The target is the KANL3/Tex30 alpha/beta hydrolase-like domain-containing protein from Acidimicrobiia.

Target sequence: MAVAEGMPAAGLVLLSYPLHPPKKPENLRIEHFPNINVPCLFISGDRDPFGTTEEFATHLPAIKGPVTTVWLEGEGHDPKKADAEIVAAIAGWLETL

Starting binder sequence: SLFREEGASAYPFPPEPGSGPFLALVLTPADIAEARRALRERERREALRRALRRIIRRLRRRR

All structures here are computed, and every effect on binding is an estimate untested by experiment.

## Variant 1

The binder receives Y11A, P14R, L25P and A35L. Its Leu25 pairs backbones with target Val13, Ala35 rests on target Leu94, and Tyr11 and Pro14 only graze the target. Should this variant bind worse than the starting design, our reference?

Yes, far worse by prediction, with no reliable pose. Proline lacks a backbone amide hydrogen, so Pro25 probably disrupts the strand pairing.

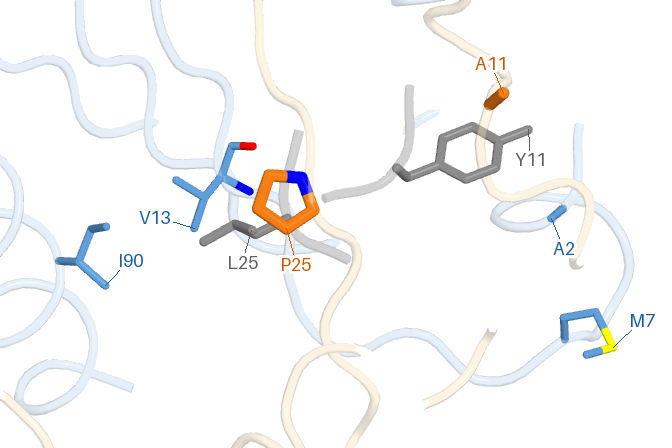
L25P and Y11A near target Val13 and Ala2, with old side chains gray, new ones orange and target residues blue. These views use one predicted model apiece and draw its polar contacts as dashes; the discussion ignores those that don't recur across predictions.

## Variant 2

Binder Phe22 lies against target Ser16, Tyr17 and Pro18, Ala35 and Leu39 meet target Leu94, and Arg63 forms a salt bridge with target Asp78. What happens to affinity with F22Y, A35G, L39D and R63Y?

Predicted affinity falls sharply. Tyr22 retains only Pro18, the salt bridge disappears, and Asp39 sits beside target Glu95. Lost packing and charge repulsion may both contribute.

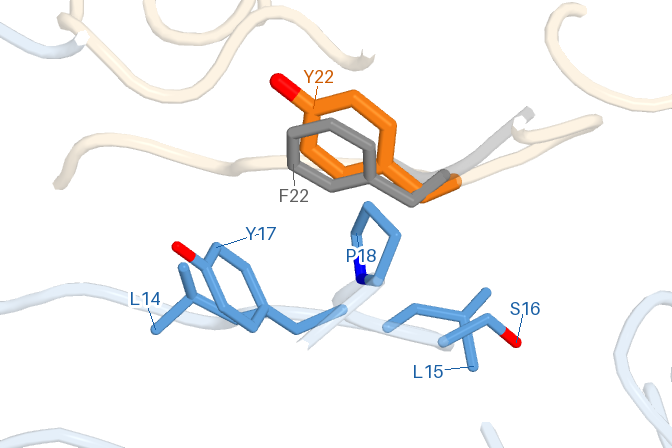
F22Y beside target Ser16, Tyr17 and Pro18.

## Variant 3

Binder Leu23 and Leu27 pack on target Leu15 and Trp93 respectively, Leu52 meets target Val87 and Ile90, and Arg57 makes little contact. Do L23A, L27A, L52M and R57N enhance affinity, reduce it or leave it unchanged?

They greatly reduce predicted affinity. Backbone pairing survives, but Ala27 no longer reaches Trp93, suggesting that the strand also needs nonpolar bulk.

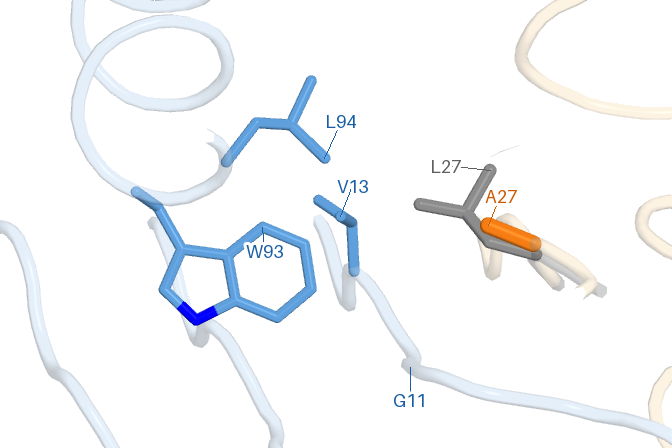
L27A near target Gly11 and Trp93.

## Variant 4

Binder Pro14 brushes target Arg29, while Glu16 has no lasting contact. Is the P14R, E16R variant worse at binding?

No, it is predicted to be about equivalent, and the reference stays. Arg16 packs on Arg29, but their like charges may cancel the benefit.

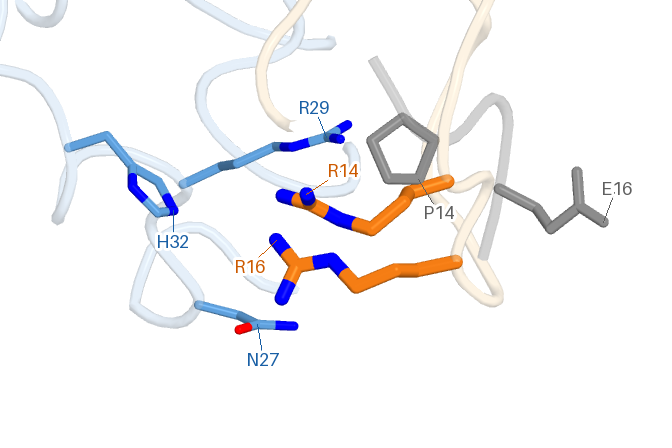
E16R and P14R near target Arg29.

## Variant 5

P14R and E16R return, joined by E6L and R45A at binder positions without steady target contact. Is this a worse binder than the reference?

No, it is predicted to bind better, and all four substitutions carry forward. The pose shifts: Arg16 forms a salt bridge with target Glu31, and binder Leu2 settles on target Asp83 and Ile86. Comparison with variant 4 implicates E6L, R45A or both, perhaps indirectly, since neither new residue makes much contact.

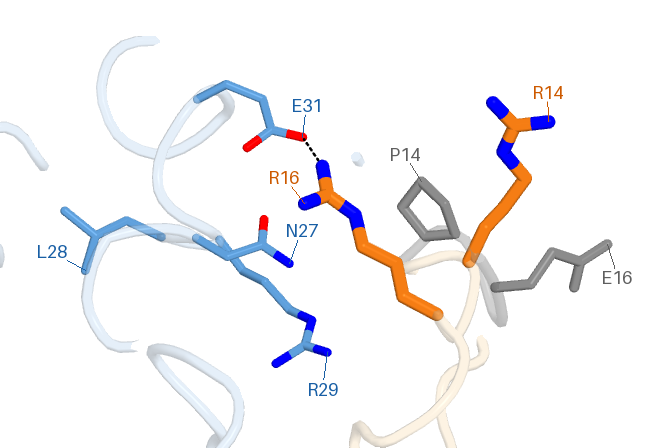
E16R and P14R near target Arg29 and Glu31, with the old binder laid onto the new pose.

## Variant 6

Binder Leu25 and Val26 pack on target Val13 and Leu12 respectively. Binder Arg36 hydrogen-bonds to target Leu94's backbone, and Arg44 pairs with target Glu95. What outcome is expected from L25A, V26A, R36W and R44F?

Binding is likely much impaired. The strand loses its packing on Val13 and Leu12, the Glu95 salt bridge goes, and binder Leu2 detaches. These losses probably outweigh Trp36's new contact with Glu95.

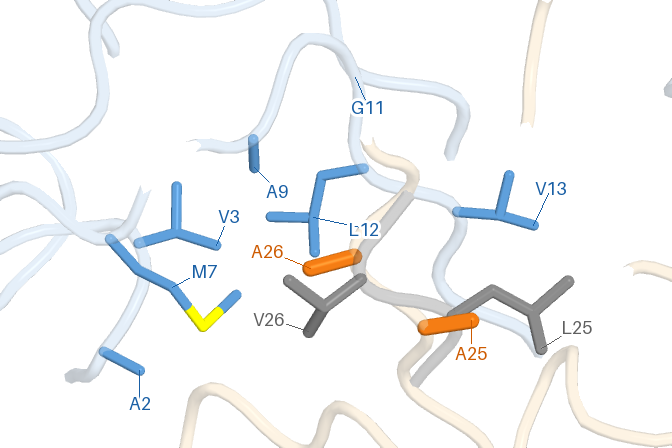
V26A and L25A near target Met7, Leu12 and Val13.

## Variant 7

Binder Phe13 touches target Met1 and His32, Leu25 target Val13, and Ile32 target Ala10 and Leu97. Binder Leu48 covers target Ile90, Ala91 and Leu94. Should F13M, L25F, I32M and L48E weaken binding?

Yes, severely by prediction, leaving no dependable pose. Placing charged Glu48 against a nonpolar patch is one plausible cause.

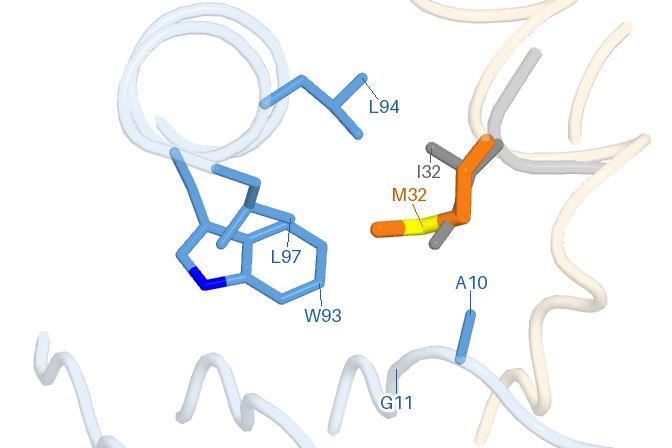
I32M near target Ala10 and Leu97.

## Variant 8

Binder Ser1 touches target Lys80 and Arg16 pairs with target Glu31, while Phe13 and Leu25 pack as before. How does affinity respond to S1Y, F13Q, R16Q and L25F?

Predicted affinity drops steeply. Phe25 still meets target Val13, but the pose shifts and binder positions 1, 2, 13 and 16 lose contacts, which likely explains the drop.

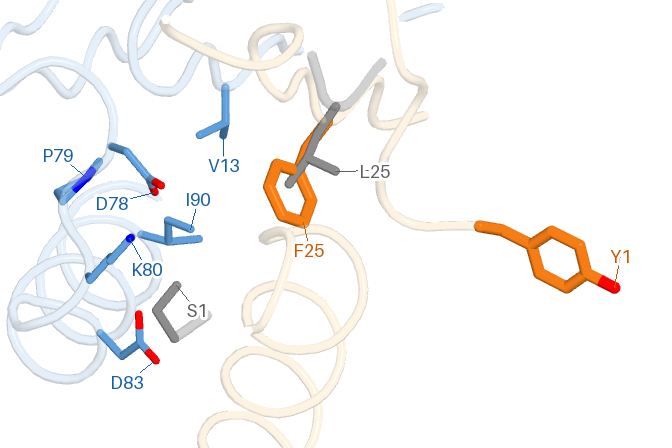
L25F and S1Y near target Val13 and Lys80.

## Variant 9

Binder Val26 rests on target Leu12, whereas Gly7, Leu59 and Arg63 have no stable partners. Are G7I, V26P, L59H and R63Q enhancing, reducing or neutral for affinity?

They are predicted to enhance it, and this becomes the reference. Pro26 touches target Val3 as well as Leu12, and binder Ser19 regains a hydrogen bond to target His77, though binder Arg16 loses its salt bridge. Proline may fit because position 26, unlike 25, does not pair backbones here, but its contribution is not isolated.

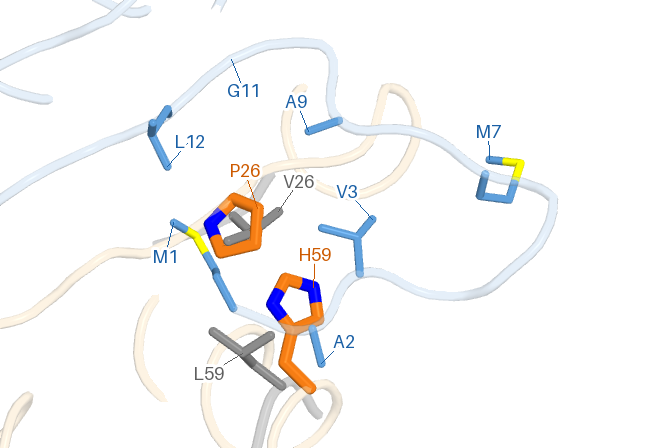
V26P and L59H, with target Val3 and Leu12 among the residues shown.

## Variant 10

Binder Ser19 contacts target Pro18 and His77, Leu23 and Leu25 pair with the target strand, and Ala30 has no steady partner. Is the variant with S19M, L23E, L25M and A30Y worse at binding?

Yes, it is predicted to be much worse. Pairing persists, but the pose shifts, Met19 loses the His77 bond and binder Leu2 disengages. Charged Glu23 probably suits target Leu15 poorly.

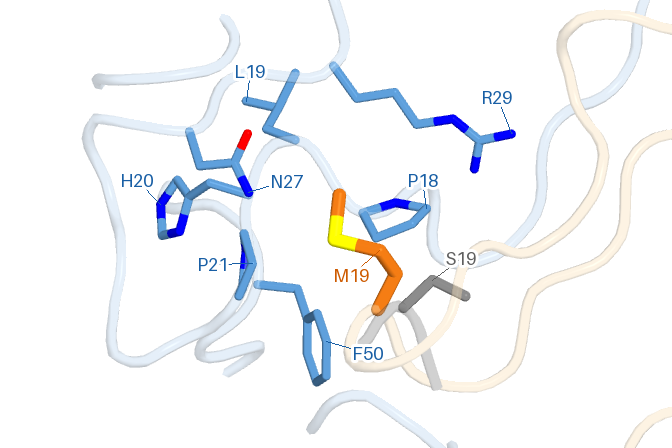
S19M near target Pro18, His20, Pro21 and Arg29.

## Variant 11

Binder Phe3 packs around target Leu15 and Pro79, Gly18 hydrogen-bonds to target Arg29, Pro21 to target His77, and Leu27 lies on target Trp93. Does the binder fare worse after F3L, G18H, P21A and L27N?

Yes, modelled binding is far poorer, without a credible pose. Polar Asn27 may cover Trp93 badly, and replacing glycine and proline could reshape the loop.

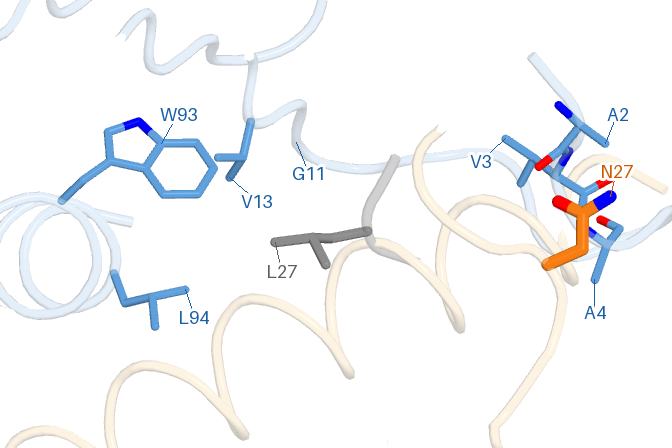
L27N near target Gly11 and Trp93, with the variant laid onto the earlier design's pose.

## Variant 12

Binder Leu2 touches target Asp83 and Ile86, Leu23 target Leu15, and Leu39 and Leu48 flank target Ala91. What should we expect from L2R, L23Y, L39T and L48I?

Binding is likely greatly impaired, and no pose is convincing. Each substitution alters a packed leucine, so disturbed nonpolar fit is a reasonable guess.

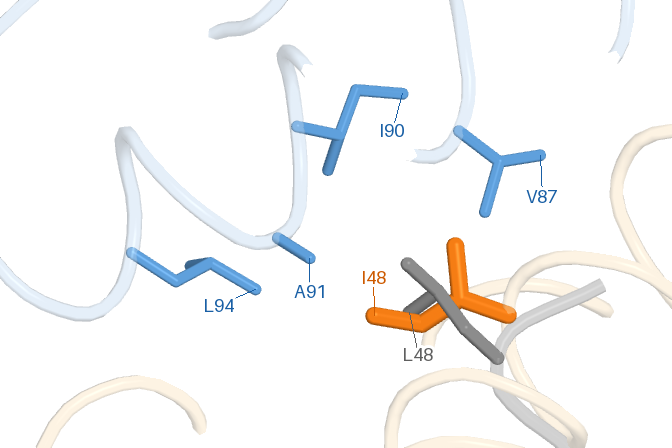
L48I near target Ile90, Ala91 and Leu94.

## Variant 13

Binder Leu27 meets target Trp93 and Leu48 target Ile90 and Ala91, while Ala24 and Leu52 make only glancing contact. Should A24G, L27A, L48Y and L52A make binding worse?

Yes, far worse by prediction, with no trustworthy pose. Glycine may loosen the strand, and Ala27 again removes bulk beside Trp93.

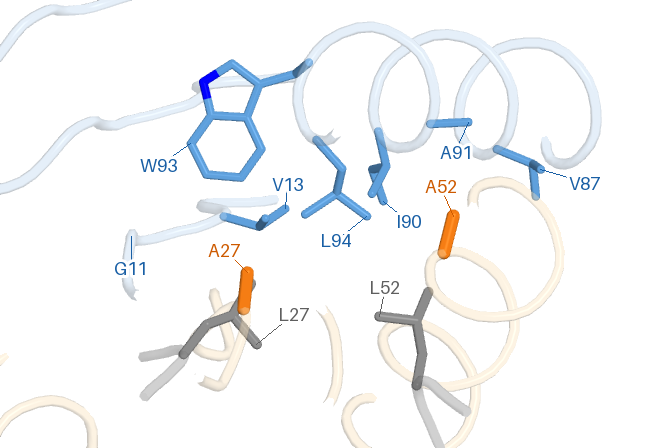
L27A and L52A near target Trp93 and Ile90.

## Variant 14

Binder Pro21 contacts target His77, Leu23 target Leu15, Pro26 target Val3 and Leu12, and Thr28 target Met7. Where does affinity go with P21H, L23V, P26L and T28V?

Predicted affinity falls a long way. Leu26 and Val28 take over the pairing previously made by binder positions 25 and 27, and Val23 leaves Leu15. The strand seems to slip by one residue, pulling the loop off His77.

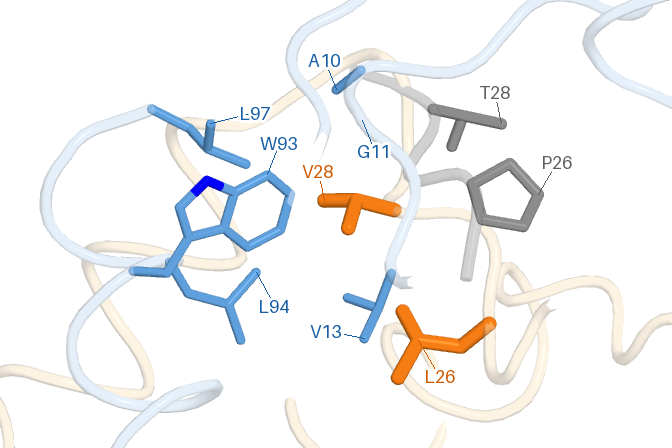
T28V and P26L near target Val13 and Trp93, with the old binder laid onto the new pose.

## Variant 15

Binder Ser9 and Tyr11 sit in a loop without steady target contact. Do S9Y and Y11G raise affinity, lower it or leave it alone?

They raise predicted affinity, and both are kept. Neither new residue makes much contact, but binder Pro12 gains target Arg29 and His32, and binder Phe13 reaches target Leu12. Glycine may let the loop settle closer, although variant 10 made those same contacts and fared poorly.

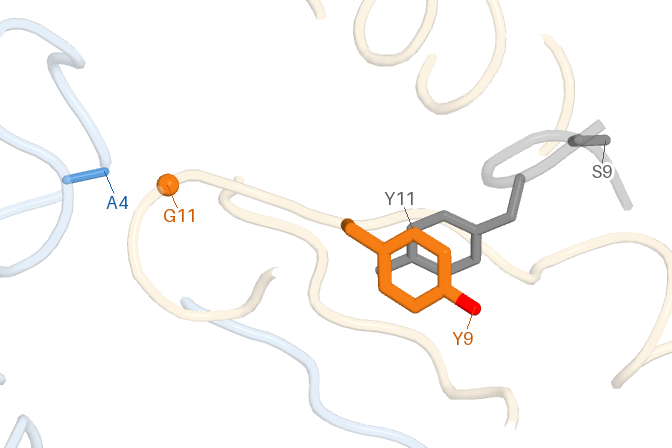
Y11G and S9Y with target Ala4, the old binder laid onto the new pose.

## Variant 16

Binder Ser19 touches target Pro18, Leu23 target Leu15, and Pro26 target Met7, while Ala45 skims target Val87. Is the S19D, L23F, P26E, A45D variant a weaker binder?

Yes, it is predicted to be weaker, so the reference stays. Asp19 gains a salt bridge with target Arg29 and Phe23 keeps Leu15. However, Glu26 and Asp45 bring charges near nonpolar surfaces, which may cost more.

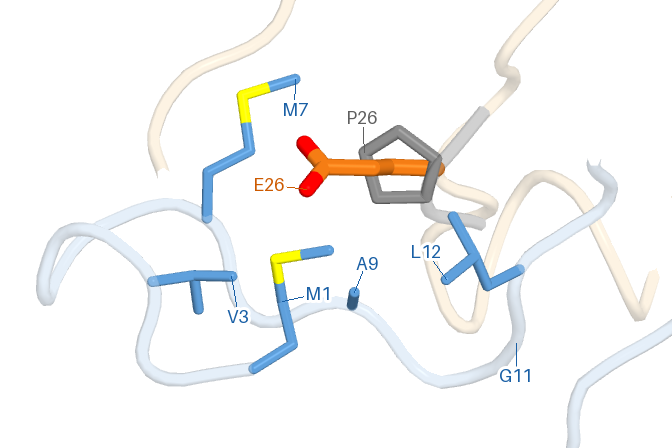
P26E near target Met1 and Met7.

## What the target wants

Variant 15 is the best design, predicted to bind far better than the start. It carries E6L, G7I, S9Y, Y11G, P14R, E16R, V26P, R45A, L59H and R63Q.

Final binder sequence: SLFRELIAYAGPFRPRPGSGPFLALPLTPADIAEARRALRERERAEALRRALRRIIRRHRRRQ

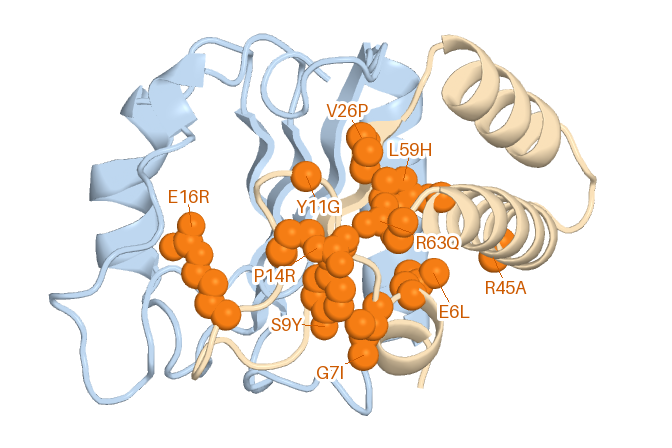
The final complex, with the target pale blue, the binder pale orange and side chains that differ from the start as orange spheres.

The predictions favor a binder strand whose positions 23, 25 and 27 pair with target Leu15, Val13 and Ala10/Gly11. Leucine is favored at all three, with Leu27 covering target Trp93, and proline is accepted at 26.

Around that strand, they favor nonpolar side chains at binder positions 32, 35, 39, 48 and 52, against the target surface from Ile90 to Leu97. Binder Leu2 covers target Ile86, and aromatic Phe3, Phe13 and Phe22 pack around target residues 12 to 18. Binder Arg4, Arg16 and Arg49 complement target Asp78, Glu31 and Asp83 respectively.

The modelled results argue against proline at binder position 25, small or polar residues at 27, and acidic residues facing nonpolar patches. Positions with little direct contact are worth varying, since they may help the rest settle. Because substitutions came in groups, these single-position preferences remain inferences.